Q: How does a nanobody grip a helical surface where greasy side chains lie among charged ones, bordered by acidic loops? That is the problem at this site on bacterial 6-carboxy-5,6,7,8-tetrahydropterin synthase.

Target: MSSVFEIYVQTHFSAAHALNGYPGDCARVHGHNWIIDVFVRCRKLDDIGIGIDFRDIKKSVKNVLKGLDHFNLNDLPVFQDMNPTSENIARFLYRELSLQLNSDTATVSKVKVSETPGAGAFYWEEDI

Starting nanobody: QVQLQESGGGLVQAGGSLRLSCTTSGFTFGYFIMSWFRQAPGEEREFVGEIETKDGKTRYADSVKGRFTISRDNAKNTFYLQMNSLKTEDTAVYYCARLRSLLGDRDSPDYYGPWGQGTQVTVSS

Predicted complex (target, then binder):
Amino acid sequence: MSSVFEIYVQTHFSAAHALNGYPGDCARVHGHNWIIDVFVRCRKLDDIGIGIDFRDIKKSVKNVLKGLDHFNLNDLPVFQDMNPTSENIARFLYRELSLQLNSDTATVSKVKVSETPGAGAFYWEEDI
Amino acid sequence: QVQLQESGGGLVQAGGSLRLSCTTSGFTFGYFIMSWFRQAPGEEREFVGEIETKDGKTRYADSVKGRFTISRDNAKNTFYLQMNSLKTEDTAVYYCARLRSLLGDRDSPDYYGPWGQGTQVTVSS
């Protein structure tokens, strides 16, 4: 029986987006304070009982979010071929943060992106 | 400490084949996008191809499609460049590198690092 710990941090960024092809006001550029939850899985703790330092996760997340914060997301290269929906932002952040954080002891397990506190999208990938 | 080391370069006649290896350490190999670049004298580093080590998905520059194949062995923390039907234009120092960010152009060397030291491939006519 193996145990799993899952550690998370929450942060936010401010950015505009538009949903091309949407039949309503969201087809126009508008802004949100986006809420980001990043979940990191680990199976082992270090000698002082820490799986991964929250400060390290927060630093990596903040560095990635600098590339989105105060932009119109539609202008970013990653969103030239897709709408910057909560789902697509969550997939991008999951993959980007996996590059920054994943190690043999800790892996990004899922990312949640919310444009409002009451609604968001999770993204994760199944283990192979 | 992240380390990458290329090997397998050498002199080969046009039309021949060569297989390069990139052995890695200091990171969990199965969670990254790894790439081959090449640099001829006086030129900038040119994207050759990439592999997503988790699932083996590959992508290639148009100039090498159909001739070059990238594969990996996650148990050995190693990925490979199989070069077939070599041309004199393929003469270059070949580098392996790890993608640092998806925010930019994945064909640009600016978004890669750390790099290996390179291995020379020379294709004679």
């Amino acid at each position: 029986m193996s145990s799993v710990f899952e550690i998370y941090v929450q942060t936010h960024f401010s950015a505009a987006h538009a949903l091309n092809g949407y039949p309503g006001d969201c087809a126009r550029v508008h802004g949100h304070n986006w809420i980001i939850d990043v979940f990191v899985r680990c199976r082992k703790l270090d000698d002082i009982g820490i799986g991964i330092d929250f400060r390290d996760i927060k630093k990596s997340v903040k560095n990635v979010l600098k590339g989105l914060d105060h932009f119109n997301l539609n202008d970013l290269p990653v969103f030239q071929d897709m709408n910057p929906t909560s789902e697509n932002i969550a997939r991008f952040l999951y993959r980007e943060l996996s590059l920054q954080l994943n190690s043999d002891t800790a892996t990004v397990s899922k990312v949640k992106v919310s444009e409002t506190p009451g609604a968001g999208a999770f993204y994760w990938e199944e283990d192979i | 400490q992240v380390q990458l080391q290329e090997s397998g370069g050498g002199l080969v006649q046009a039309g021949g084949s060569l297989r390069l290896s990139c052995t890695t350490s200091g990171f969990t190999f199965g969670y990254f996008i790894m790439s081959w670049f090449r640099q001829a004298p006086g030129e900038e580093r040119e994207f050759v191809g990439e592999i997503e080590t988790k699932d083996g998905k590959t992508r290639y520059a148009d100039s090498v499609k159909g001739r070059f194949t990238i594969s990996r062995d996650n148990a050995k923390n190693t990925f490979y460049l199989q070069m077939n039907s070599l041309k004199t234009e393929d003469t270059a120092v070949y580098y392996c590198a790890r993608l640092r960010s998806l925010l930019g152009d994945r064909d640009s060397p600016d978004y890669y690092g750390p790099w290996g030291q390179g291995t020379q491939v020379t294709v004679s006519s």

A: It has to cover nonpolar atoms without stranding polar ones. All structures and binding effects here are computed, not measured. Numbering runs sequentially along each chain, with no antibody scheme. Each mutant of the binder is compared with the baseline, the best design so far.

Q: In CDR3, L102 rests against the target's F92, R95 and L99, its backbone hydrogen-bonded to E96, while L103 touches target F92. Is binding increased, decreased or unchanged by L102I with L103H?

A: Decreased, by prediction, and no reliable pose emerges. Earlier branching or a more polar ring could spoil the fit around target F92, but the two mutations can't be separated.

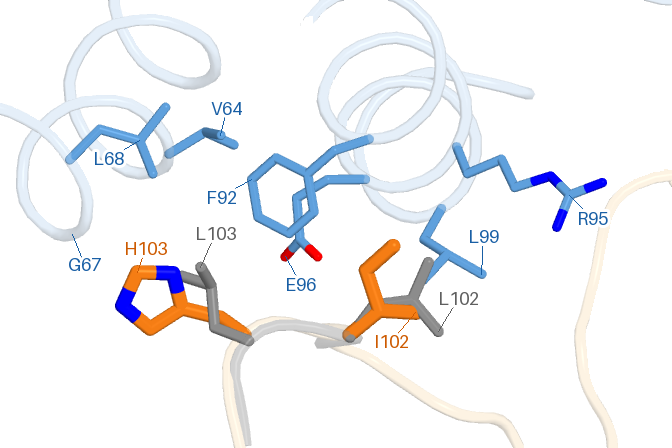
L102I and L103H near target F92, R95, E96 and L99, with old side chains gray, new ones orange and target residues blue. Dashes in these pictures mark polar contacts in a single prediction; some don't hold up in repeat predictions, and the text doesn't count them.

Q: E52 in CDR2 has no consistent target contact. How would you describe the impact of E52D?

A: Negative, most likely. The model cannot place this mutant with confidence. The charge is kept, so side-chain reach may matter, though the starting contacts don't explain it.

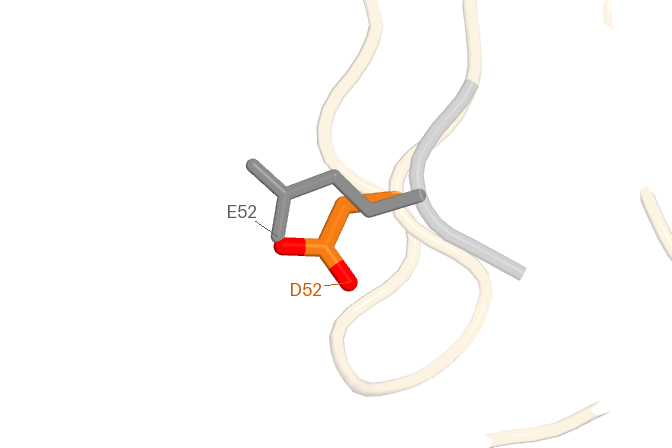
E52D, with no target residue near enough to draw.

Q: D55 grazes target I128, and L103 leans on target F92. Is the nanobody a worse binder than the baseline after D55E with L103K?

A: Yes, it is predicted to bind worse, and its position is uncertain. Lysine may be a poor partner for that nonpolar ring, but either mutation could be responsible.

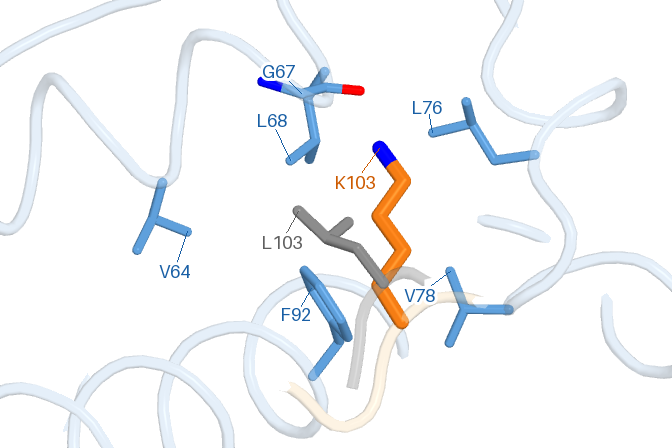
L103K laid onto the earlier pose, near target V64, L68 and F92.

Q: Back to L102, with its packing and its backbone bond to target E96: how would L102P alone change the interaction?

A: It is expected to weaken it, leaving no dependable pose. Proline lacks an amide hydrogen and constrains the loop, so it could disturb both bonding and packing.

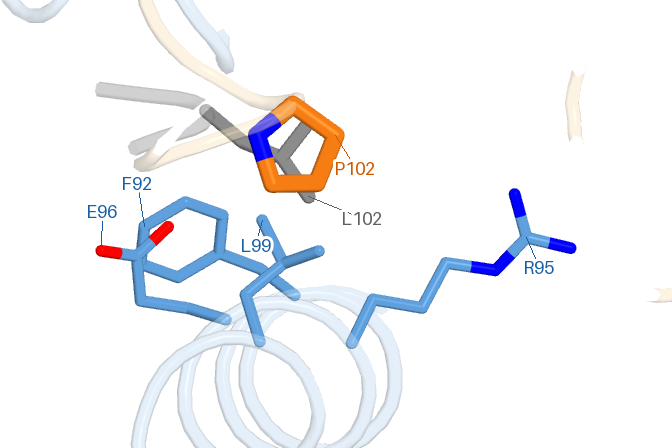
L102P laid onto the earlier pose, beside target F92, R95, E96 and L99.

Q: What consequence does D55Y have, replacing the acid that skims target I128 with an aromatic ring?

A: Predicted binding becomes weaker. There is no trustworthy pose to inspect; added bulk or the loss of aspartate might be the cause.

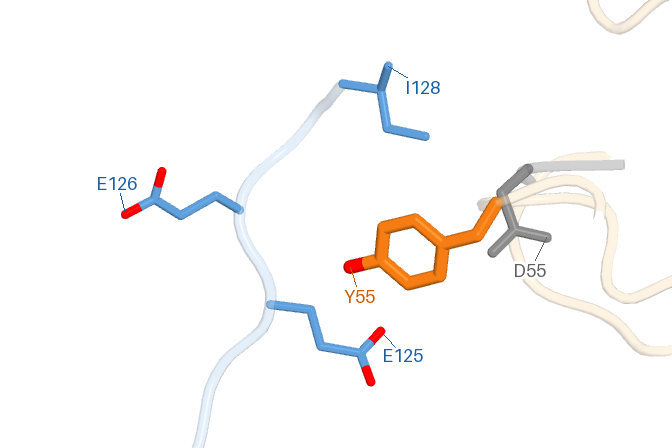
D55Y with target E125, E126 and I128.

Q: F32 in CDR1 lies against target L99. Does F32R confer improved recognition?

A: No; modelled recognition is about the same, so the baseline stays. Arginine only brushes the target's S98, L99 and N102, suggesting that the aromatic ring is dispensable.

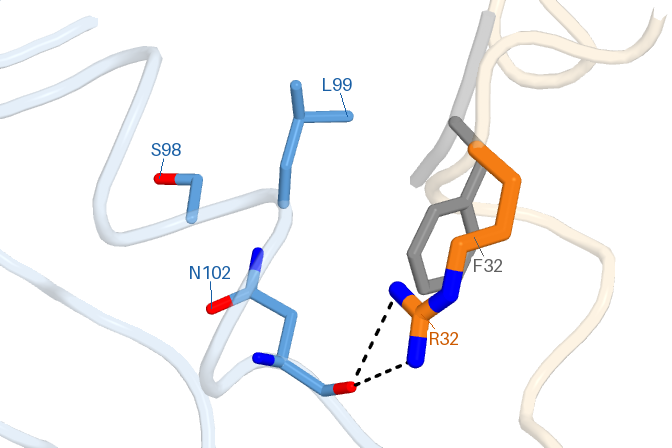
F32R with target S98, L99 and N102.

Q: Y31 in CDR1 sits against target N102 and T107, and L103 against target F92. How would you classify Y31S with L103I?

A: As a predicted decrease in binding, with no settled pose. Serine gives up a broad ring and isoleucine reshapes a nonpolar contact, and either might be costly.

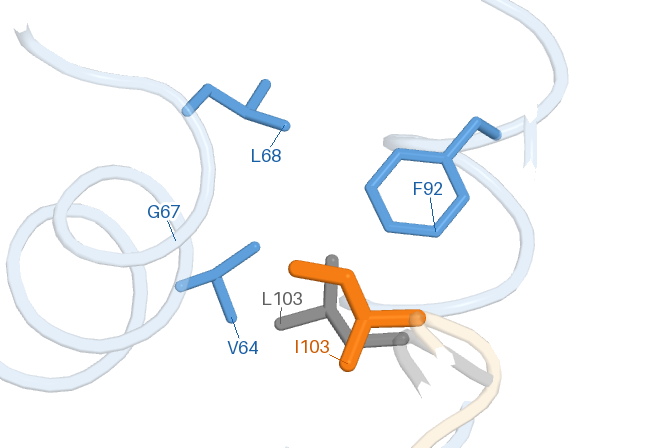
L103I with target V64, G67, L68 and F92.

Q: What is the impact of D55S, putting a small polar residue where aspartate lightly meets target I128?

A: Most likely negative, and the computed placement is again unreliable. Tyrosine and serine both fall short, so aspartate itself may support CDR2's shape or charge. Its faint contact explains little.

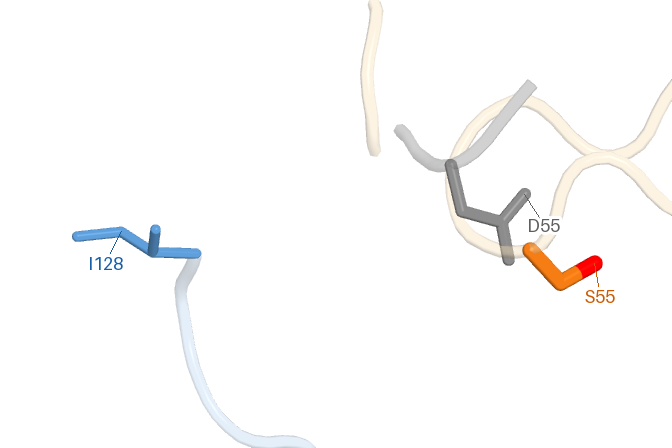
D55S beside target I128.

Q: F32T swaps the ring on target L99 for a small, branched side chain. Is this a worse binder than the baseline?

A: No, it is predicted to bind better and becomes the baseline. T32 scarcely reaches target L99, while binder K54 gains a salt bridge to target D127. A smaller residue may let the loops settle differently.

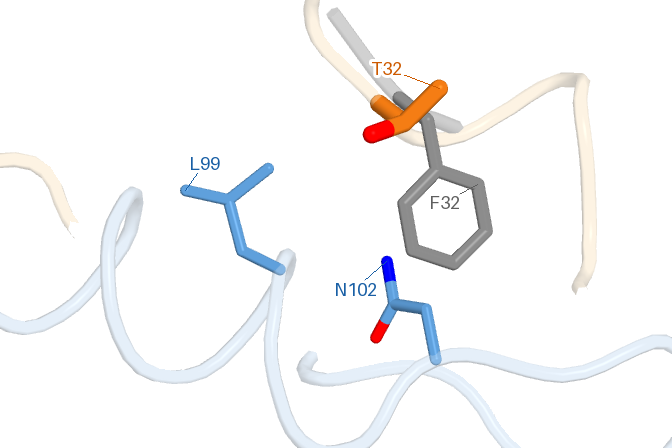
F32T with target L99 and N102.

Q: With T32 in place, how would Y31M change the interaction? It removes the ring that starts out against target N102 and T107.

A: It would weaken it, the prediction says, and no clear pose remains. Flexible methionine may be a poor substitute for tyrosine's flat, rigid surface.

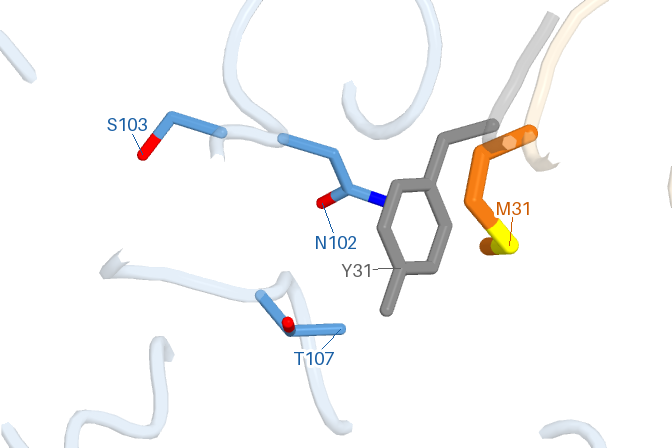
Y31M with target N102, S103 and T107.

Q: S101 in CDR3 hydrogen-bonds to target E96. What consequence does S101R have?

A: Computed binding becomes far weaker, without a credible pose. Arginine looks complementary to glutamate, but it probably doesn't fit where serine makes a short-range bond.

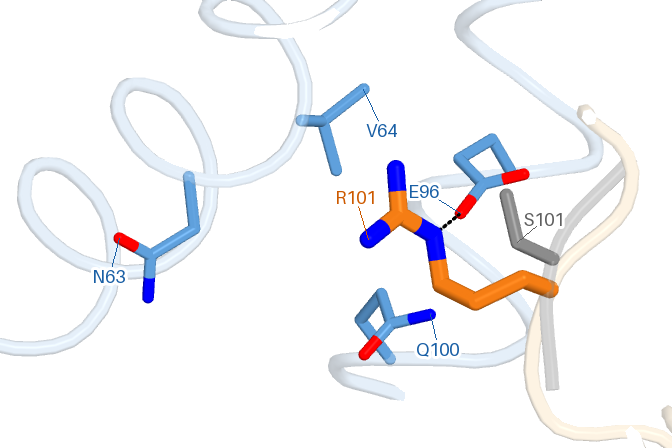
S101R with target N63, V64, E96 and Q100.

Q: K54 in CDR2 forms salt bridges with target E125 and D127 and a hydrogen bond with target Y94. What does K54G do for recognition?

A: Predicted recognition improves, and this mutant becomes the baseline. G54 only grazes target E125, and the pose shifts: binder Y31 leaves the target's N102 and T107 for its R95 and L99. Exposed salt bridges often contribute little, and releasing them may let the tyrosine find a better seat on the helix.

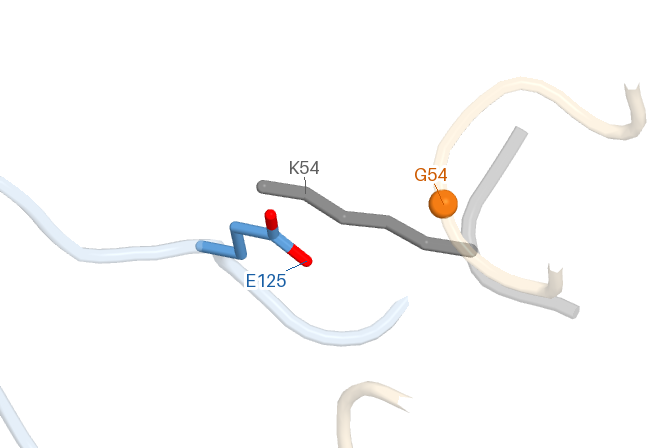
K54G near target E125, with the old binder laid onto the new pose.

Q: Y111 in CDR3 makes no lasting contact with the target. Is binding increased, decreased or unchanged by Y111W?

A: Increased, in the model, so W111 is carried forward. It makes no lasting contact either, so the interface doesn't explain the gain. The larger ring might brace CDR3 internally.

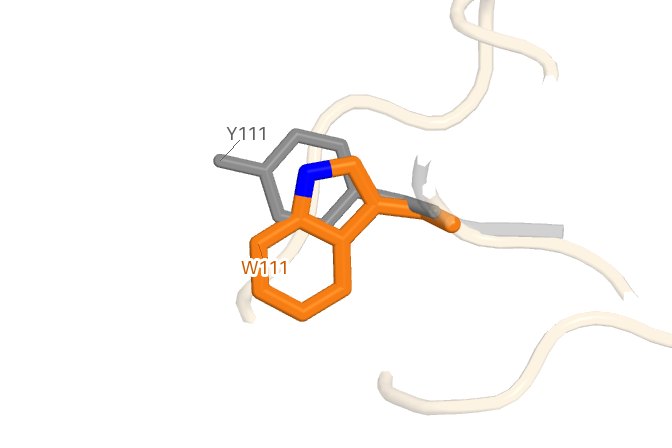
Y111W, with no target residue close enough to show.

Q: In CDR1, I33 just reaches target L99, and M34 has no stable target contact. How would you describe the impact of I33L with M34I?

A: Positive, by prediction, and both join the baseline. L33 still skims target L99, and I34 has no regular partner on the target. Binder T28 loses its hydrogen bonds to the backbone of target S103 and its packing on target D104. Those losses don't explain a gain; internal repacking might, but neither mutation can be credited alone.

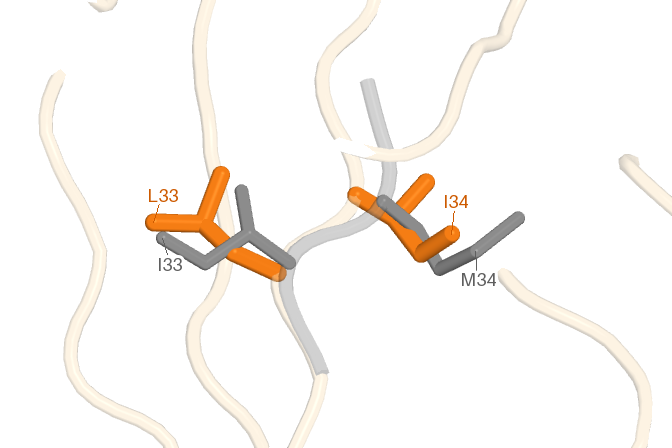
I33L and M34I, with no target residue within drawing range.

Q: G30 in CDR1 lightly touches target N102, T107 and D127. After G30W, how does the binder compare with the baseline?

A: It is predicted to bind worse, so glycine stays. W30 settles against target N102 and S103, but binder G26 loses its backbone bond to target D104, and binder R98 comes off target L99. The bulky ring seems to make local contacts at the expense of others.

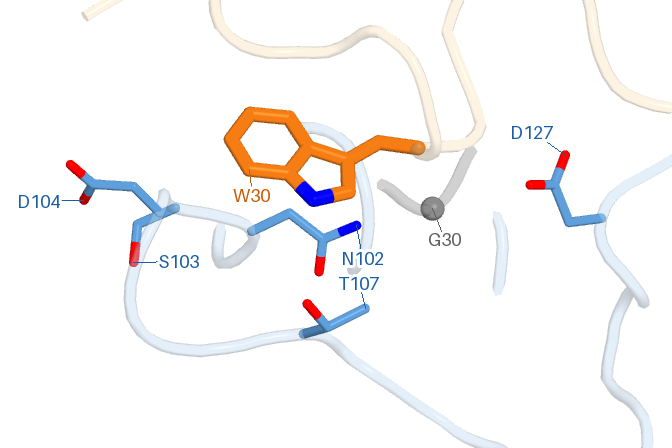
G30W with target N102, S103, D104, T107 and D127.

Q: Which design comes out best overall?

A: The one carrying F32T, I33L, M34I, K54G and Y111W. It is predicted to bind far better than the start, with a confidently modelled interface.

Its sequence: QVQLQESGGGLVQAGGSLRLSCTTSGFTFGYTLISWFRQAPGEEREFVGEIETGDGKTRYADSVKGRFTISRDNAKNTFYLQMNSLKTEDTAVYYCARLRSLLGDRDSPDWYGPWGQGTQVTVSS

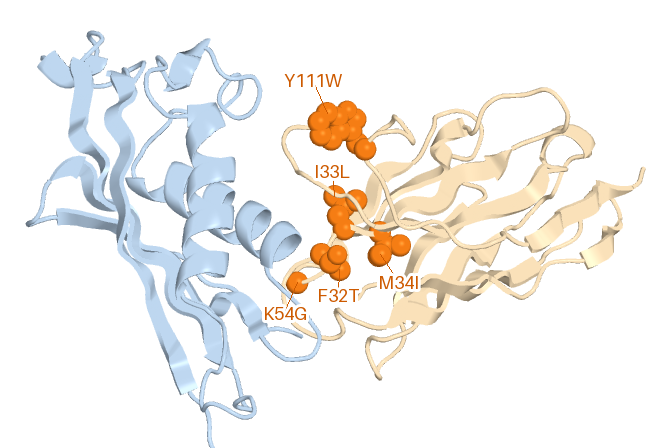
The final complex, target pale blue and binder pale orange, with side chains that differ from the start as orange spheres.

Q: So what does this target want from a binder?

A: The predictions favor a CDR3 fitted closely to the target helix. That means leucines at binder positions 102 and 103 over target F92, with L102 also covering target R95 and L99. Small, polar S101 and the L102 backbone hydrogen-bond to target E96, and the R100 backbone to target Q100. The binder's aromatic Y31, with its R98 and L99, gathers around target L99.

Around this core, binder E52 pairs with target R95, framework K76 pairs with target D127, and the binder's G26 backbone bonds to target D104. The predictions also favor small residues at binder positions 30, 32 and 54, aspartate at 55 and tryptophan at 111. They argue against proline at 102, arginine at 101, a shorter acid at 52 and giving up the ring at 31, and against assuming that every salt bridge is worth keeping.